# Ranking minibinder variants against CryarDRAFT_4010

Our target was the UPF0225 protein CryarDRAFT_4010.

Target sequence: MSVCPCGSRRTYDECCGPFHGGGAAPTAEALMRSRYSAFARGLAPYLLSTWHPRTRPGELELDPGITWRALQIVDTVDGGPGDDSGIVEFRAVARTAGGERHVQHERSTFSRVGGRWVYVDGGSGPLLR

Starting binder: QLSKEDRKKLRKNAAWFARITEAELEEALSKAKGDAPVLMKIQGGFARLTPALIKELLRIKQE

Predicted structure:
Amino acid sequence: MSVCPCGSRRTYDECCGPFHGGGAAPTAEALMRSRYSAFARGLAPYLLSTWHPRTRPGELELDPGITWRALQIVDTVDGGPGDDSGIVEFRAVARTAGGERHVQHERSTFSRVGGRWVYVDGGSGPLLR
Amino acid sequence: QLSKEDRKKLRKNAAWFARITEAELEEALSKAKGDAPVLMKIQGGFARLTPALIKELLRIKQE
């Protein structure tokens, strides 16, 4: 029983695992945590399936040389069970195979498609050290 | 000029990498140390891009 990568302090099977197995995330924050865990576990199909169709890339291959170390949820705006949109602000820490530490601080947008939460947009650029 | 690994990465992620702007690619090159990859946040995810791959992406945008 491994701890969930998203930092919730629950096991994977109790936290993000059910969503990776097909369950709908009930909130934008739960979706965001499940996508972080999917990055950490290399689950590209899950990332694609939880991506807004308008912004979704056609193919995606994740880089196994990136290790995700920590996630902190800083704030949320809307994104609850009764909402149609939401924002999740977070900080994430990654390391490269070369050992360099990088920090991302982002406000990501989420919406519902067919009743399910999906990722919409969050910007691009090199990560801070 | 691109390694086999970089050519595969480009083929598999071309539409995703196209979301990186020219300005962001130029910034990434300015932060590169030798041939070491730059860790990039790209809309919806993250990737390591070598300087060679970044230069190729810049070339494509400038065509």

Every structure and binding outcome here came from computation, and none was measured.

## 1. Phe46Asn

We begin in the binder's second strand with Phe46Asn, which scored below the start. An aromatic ring gave way to a small polar amide, but neither binder could be placed reliably on the target, so contacts offered no explanation. The start remained the current lead.

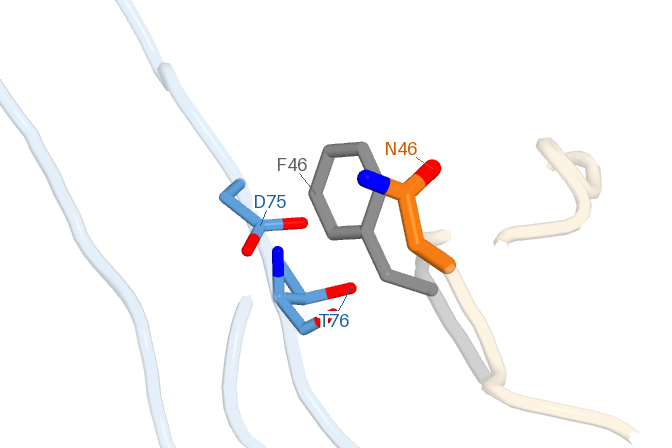
Phe46Asn near target Asp75 and Thr76, with the old binder laid onto the new pose, the old side chain gray, the new one orange and target residues blue. In every panel, a dashed line is a polar contact in that particular model; the description keeps to bonds found in a majority of the models.

## 2. Lys41Phe and Phe46Tyr

The next design paired Lys41Phe, in the first strand, with Phe46Tyr, and predicted affinity increased greatly. Now we had a credible complex. Phe41 rested against the target's Trp68 and His102. Tyr46 lay among target Phe39, Leu62, Asp63, Ile66 and Trp68, and hydrogen-bonded to the Asp63 backbone. Aromatic rings plausibly suited this largely nonpolar patch, though this comparison could not divide the credit. Both changes were carried forward.

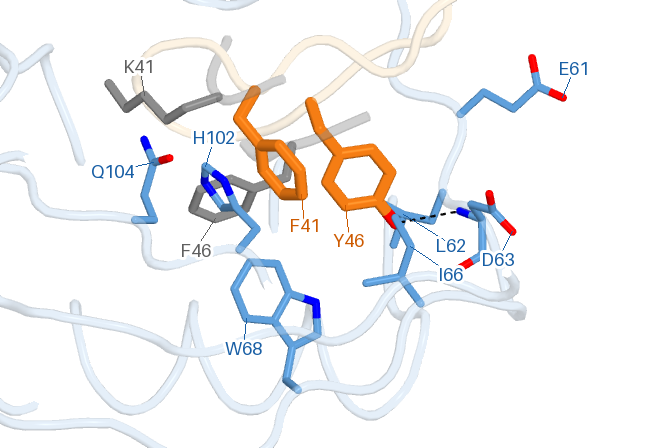
Lys41Phe and Phe46Tyr with target Leu62, Asp63, Ile66, Trp68 and His102.

## 3. Glu5Ala

Glu5Ala, in the first helix, left predicted affinity essentially unchanged. Neither side chain kept in contact with the target, so removing the charge presumably mattered little. The current lead kept its glutamate.

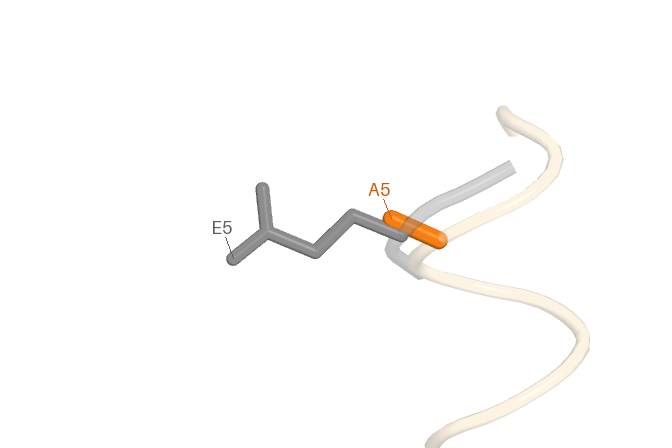
Glu5Ala, with no target residue near enough to draw.

## 4. Trp16Ile and Gly44Trp

Trp16Ile in the first helix, together with Gly44Trp in the loop between the strands, was computed to be highly unfavorable. Trp16 had leaned on target Trp51, Pro57 and Leu60, while the Gly44 backbone had hydrogen-bonded to target Glu106 and Tyr119. Afterward, the binder had no dependable placement. Losing a broad ring, crowding the loop, or both could have been responsible, and neither change was kept.

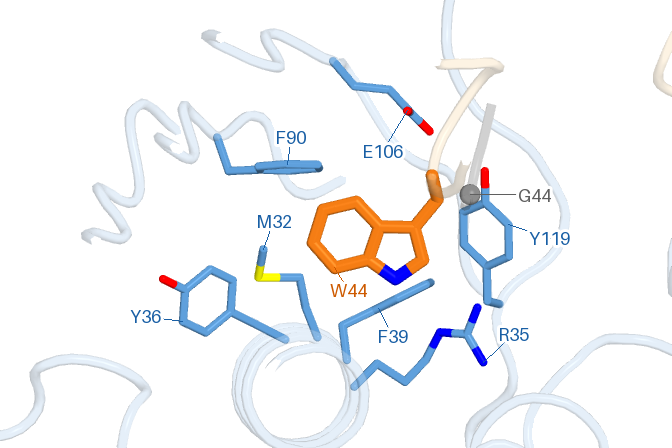
Gly44Trp with target Arg35, Tyr36, Phe39, Glu106 and Tyr119.

## 5. Tyr46Leu

Tyr46Leu gave a poorer predicted binder than the current lead. Leucine still reached target Leu62 and Ile66, but lost Phe39, Trp68 and Asp63, including the backbone hydrogen bond. Elsewhere, binder Lys9 gained a salt bridge to target Glu61, and binder Phe41 reached target Ile66. Those gains apparently could not replace the ring and its hydroxyl, so tyrosine stayed.

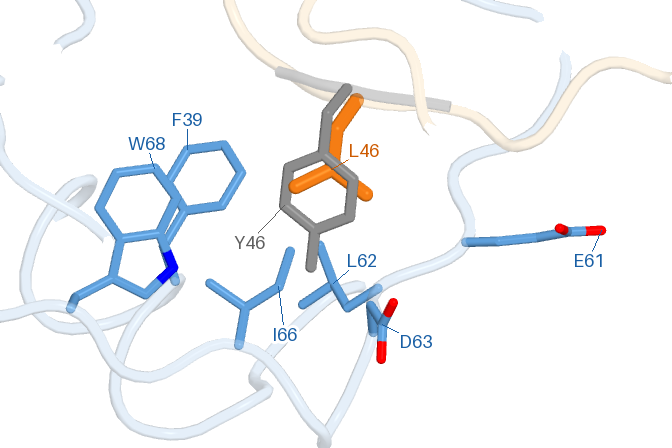
Tyr46Leu with target Phe39, Leu62, Asp63, Ile66 and Trp68.

## 6. Phe41Lys and Tyr46Trp

With Phe41Lys and Tyr46Trp together, predicted affinity decreased sharply. Both of the original rings had touched target Trp68. With one replaced by a charged chain and the other enlarged, no trustworthy arrangement of the complex emerged. This design alone could not tell us which change cost more, and it was set aside.

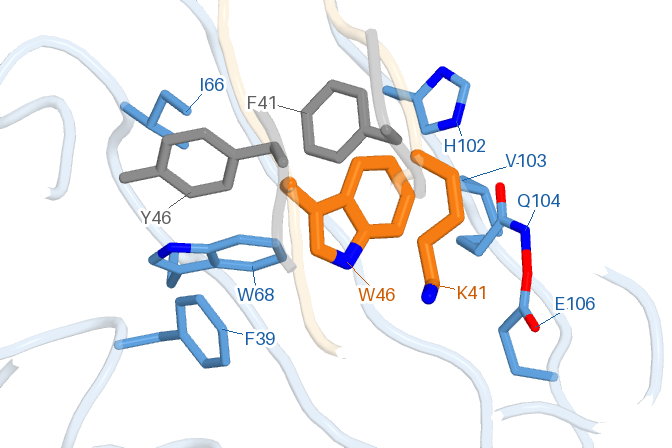
Phe41Lys and Tyr46Trp with target Phe39, Ile66, Trp68 and His102.

## 7. Leu39Glu and Phe41Tyr

The design combining Leu39Glu and Phe41Tyr, both in the first strand, scored far below the current lead. Leu39 had nestled against target Ile66 and Thr96, whereas glutamate brought a negative charge close to target Asp63. Tyr41 retained target Trp68 and His102, added Ile66, and hydrogen-bonded to Asp63.

Meanwhile, binder Tyr46 picked up target Glu61 but lost Phe39 and its own bond to the Asp63 backbone, and binder Trp16 lost target Leu60. Charge repulsion and a disturbed Tyr46 were both plausible causes. The pair was dropped.

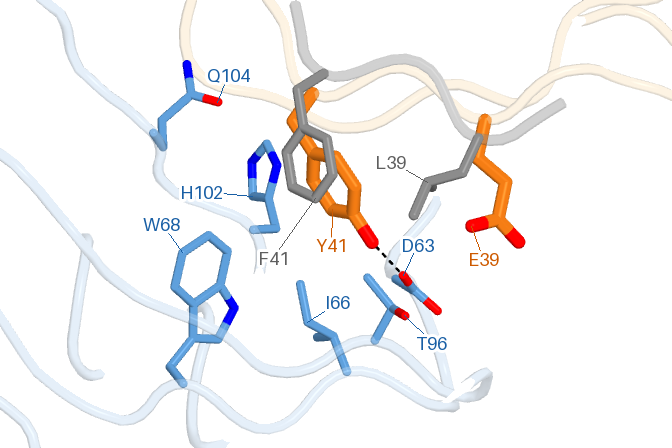
Leu39Glu and Phe41Tyr with target Asp63, Ile66, Trp68, Thr96 and His102.

## 8. Gly44Met

Back in the loop, Gly44Met was expected to hurt binding. Methionine reached target Tyr36, Phe39, Trp68, Phe90 and Gln104, but the backbone bonds to Glu106 and Tyr119 disappeared. Binder Gln43 traded packing against target Gly122 for Tyr119 and a hydrogen bond to Asp121, and binder Tyr46 lost target Phe39 and Trp68. Notice that methionine touched the very rings the tyrosine gave up, which suggested competition for the same surface. Glycine was retained.

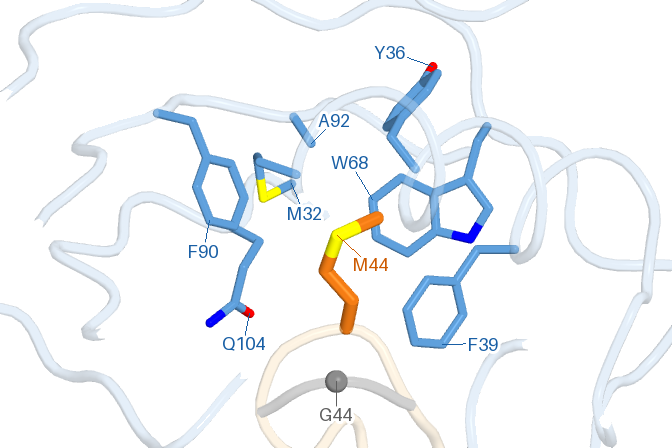
Gly44Met with target Tyr36, Phe39, Trp68, Phe90 and Gln104, the old binder laid onto the new pose.

## 9. Tyr46Trp

On its own, Tyr46Trp was computed to be strongly unfavorable. Tryptophan kept all of tyrosine's packing partners and added target Glu61, while binder Phe41 gained target Gln104. What went missing was the hydrogen bond to the target's Asp63 backbone. We can infer that a well-placed polar group mattered more here than extra surface. The current lead stood.

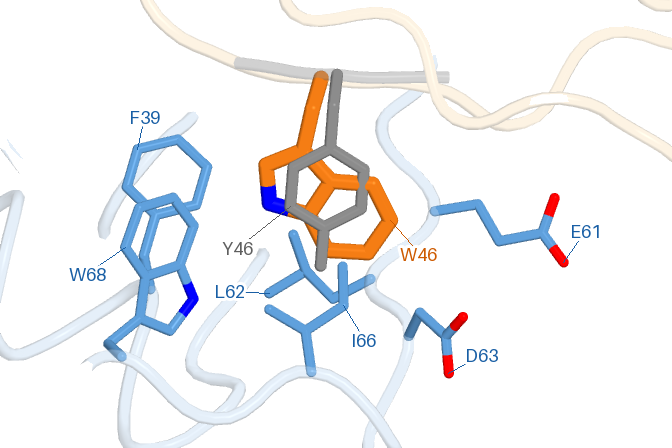
Tyr46Trp with target Phe39, Glu61, Leu62, Asp63, Ile66 and Trp68.

## 10. Phe41Lys and Ile60Leu

Combining Phe41Lys with Ile60Leu, in the third helix, produced a much poorer predicted binder. Lysine left target Trp68 and His102 for a salt bridge with Glu106 and hydrogen bonds to Tyr119 and the stretch from Gly123 to Gly125. The binder shifted, and its Tyr46 stopped packing against target Asp63. Position 60 had no lasting target contact in either form, making the lost ring the likelier cause. Neither change went forward.

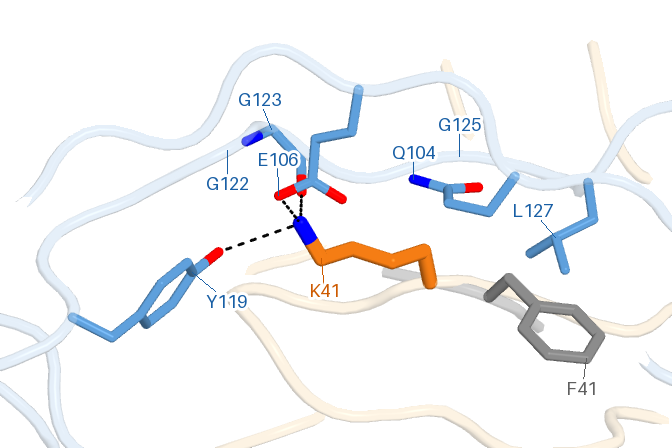
Phe41Lys with target Gln104, Glu106, Tyr119, Gly123 and Gly125.

## 11. Glu63Gln

At the binder's last residue, Glu63Gln increased predicted affinity. The change removed a negative charge, but neither glutamate nor glutamine engaged the target consistently, so the contacts did not explain the gain. This design became the current lead.

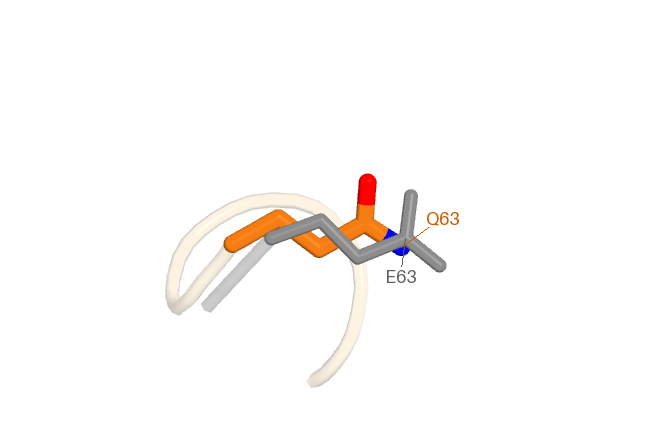
Glu63Gln, with no target residue within drawing range.

## 12. Lys9Phe and Gln43Arg

Lys9Phe in the first helix and Gln43Arg in the loop were together expected to hurt considerably. Lys9 had only grazed target Glu59 and Glu61. Phenylalanine settled against Glu59, and binder Lys12 lost its packing there. Arg43, like the glutamine, lay against target Glu106 and Gly122 and bonded to the Gly122 backbone, but exchanged a hydrogen bond to Gly123 for one to Serine 124. Removing a positive charge near acidic residues may have contributed. Both changes were discarded.

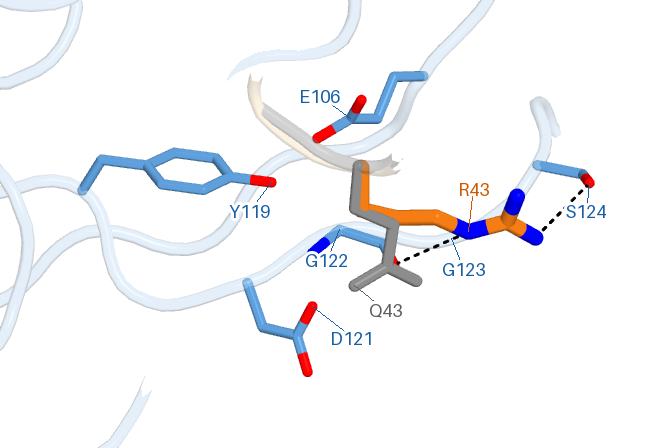
Gln43Arg with target Glu106, Gly122, Gly123 and Ser124.

## 13. Gln43Arg

Gln43Arg alone also scored below the current lead and was not kept. Arginine held on to target Gly122, but lost the packing against Glu106 and the bond to the Gly123 backbone. A long, flexible side chain may have fitted this loop poorly. The drop was smaller than for the preceding pair, suggesting that Lys9Phe had added a cost there.

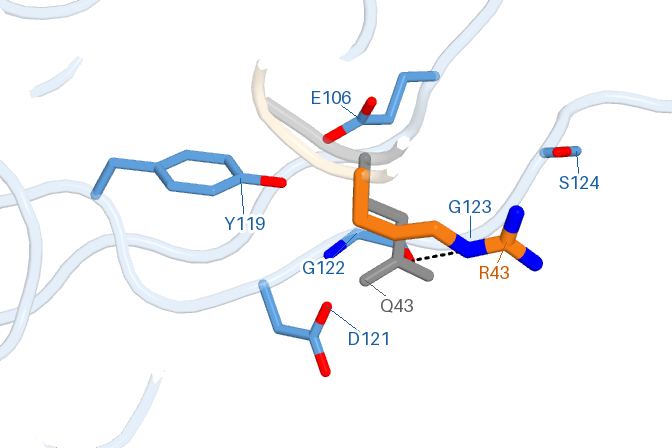
Gln43Arg with target Glu106, Tyr119, Asp121, Gly122 and Gly123.

## 14. Tyr46Arg

Predicted affinity decreased steeply with Tyr46Arg. Where tyrosine had been well seated, arginine merely brushed target Glu61 and Ile66, and the binder moved. Its Lys12 and Asn13 lost contacts with target Glu59, and its Leu39 left target Ile66, although its Arg19 gained a bond to the target's Gly122 backbone. A charged group seemed ill suited to the nonpolar patch, and the current lead was unchanged.

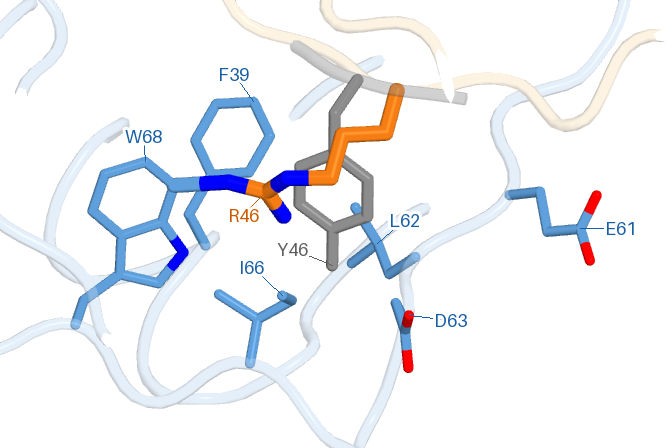
Tyr46Arg with target Phe39, Glu61, Asp63, Ile66 and Trp68.

## 15. Tyr46Phe

Tyr46Phe removed only a hydroxyl, and the design scored far below the current lead. Phenylalanine touched the same target residues but could not hydrogen-bond to the Asp63 backbone. This was our cleanest evidence for the value of that bond, which every replacement for tyrosine lacked. The contacts did not explain why leucine had cost less against the earlier lead. Tyrosine again stayed.

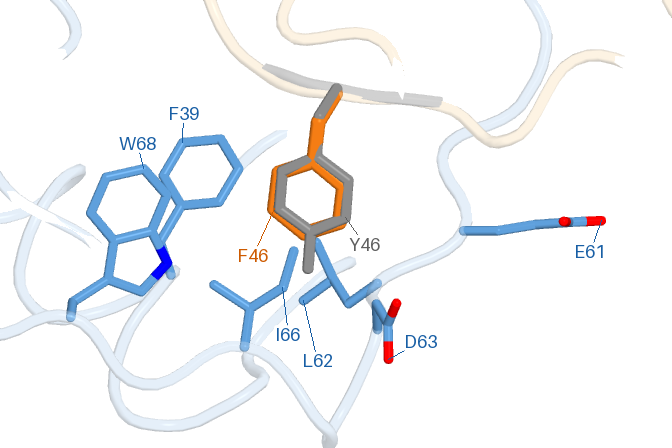
Tyr46Phe with target Phe39, Leu62, Asp63, Ile66 and Trp68.

## 16. Gln43Pro

The loop change Gln43Pro was computed to be favorable. Proline kept the packing against target Gly122 while giving up Glu106 and glutamine's hydrogen bonds to the Gly122 and Gly123 backbones. Binder Arg19, however, gained a bond to the target's Gly122 backbone.

Proline thus shed the contacts that arginine had lost, so those losses alone could not account for arginine's result. Perhaps its rigid ring held the loop in a suitable shape. This design took over as the current lead.

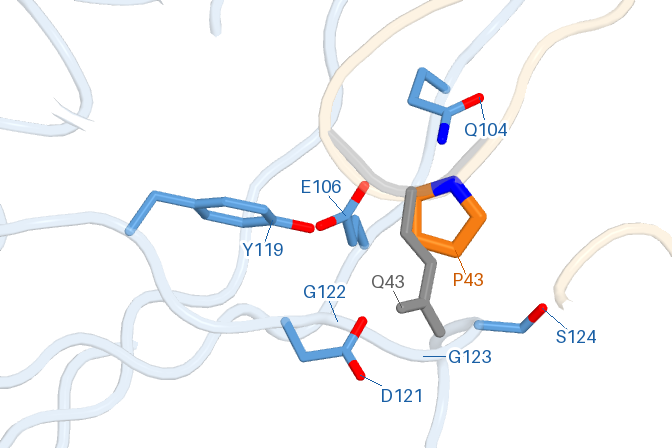
Gln43Pro with target Glu106, Tyr119, Asp121, Gly122 and Gly123.

## 17. Ile42Val

Next door in the first strand, Ile42Val made a poorer predicted binder. Both side chains only skimmed target Gln104 and Glu106, and binder Arg19 even gained packing against target Asp121. The contacts left this loss unexplained, and isoleucine was kept.

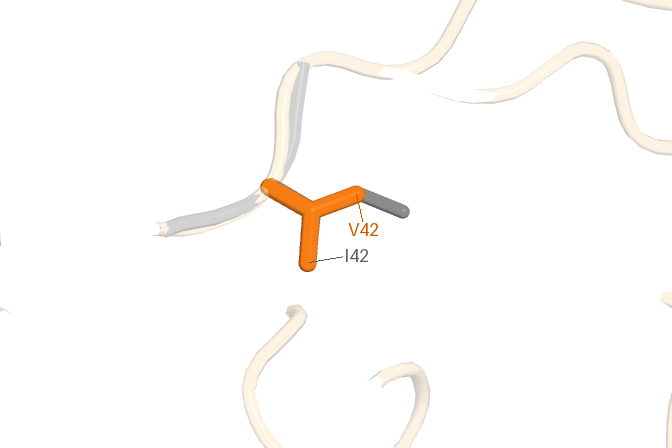
Ile42Val, with no target residue close enough to show.

## 18. Glu26Arg

Glu26Arg, in the second helix, scored about level with the current lead. Neither residue made persistent contact with the target, which probably explained why a charge reversal was tolerated. The change was not adopted.

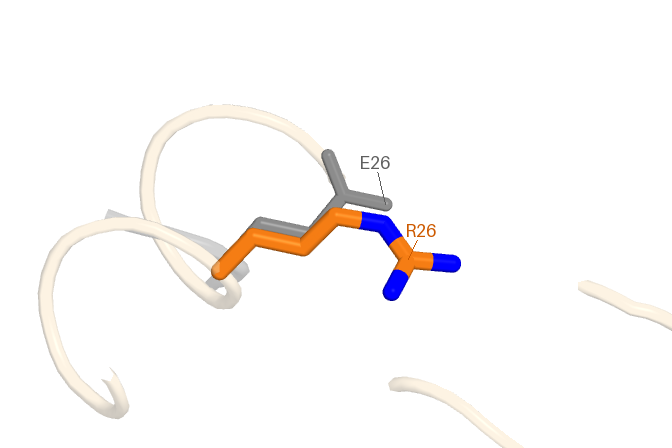
Glu26Arg, with no target residue near enough to appear.

## The resulting binder

The best design overall was design 16, which carried Lys41Phe, Gln43Pro, Phe46Tyr and Glu63Gln. It scored far above the start, and its interface was predicted with confidence.

Final binder: QLSKEDRKKLRKNAAWFARITEAELEEALSKAKGDAPVLMFIPGGYARLTPALIKELLRIKQQ

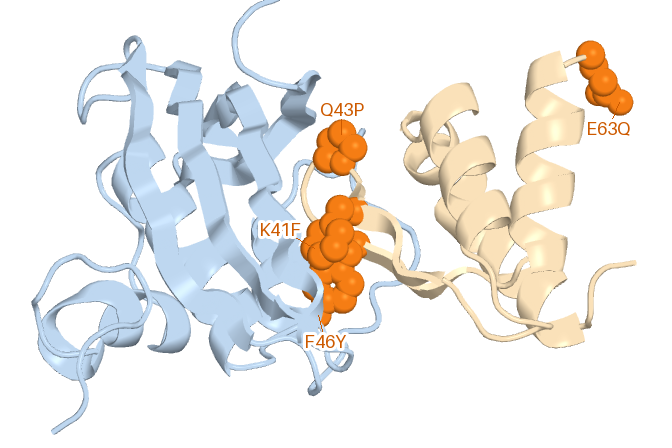
The whole final complex, with the target pale blue, the binder pale orange and side chains that differ from the start as orange spheres.

## What this target asked of a binder

So what should we take away? Above all, the predictions favored tyrosine at binder position 46, with its ring among target Phe39, Leu62, Ile66 and Trp68 and a hydrogen bond to the Asp63 backbone. Beside it, they favored phenylalanine at 41 against target Trp68 and His102, and nonpolar leucine at 39 against target Ile66 and Thr96, though those positions were only changed in pairs. In the binder's loop, they preferred proline at 43 and glycine at 44, whose backbone bonded to target Arg35, Glu106 and Tyr119.

Around that core, binder Trp16 supplied a broad ring for target Trp51, Pro57 and Leu60, while binder Lys12 and Asn13 held the target backbone around Gly58 and Glu59. Binder Arg19, Lys31 and Arg48 formed salt bridges with target Asp121, Glu100 and Asp63, respectively. None of these surrounding residues was tested alone. The predictions also preferred binder Ile42 and Gln63, for reasons the contacts did not reveal.

They disfavored every tested substitute for the binder's Tyr46, bulk at 44, arginine at 43, and designs that put a charge at 39 or 41. Again and again, added contacts failed to raise predicted affinity when the tyrosine lost its packing or its hydrogen bond.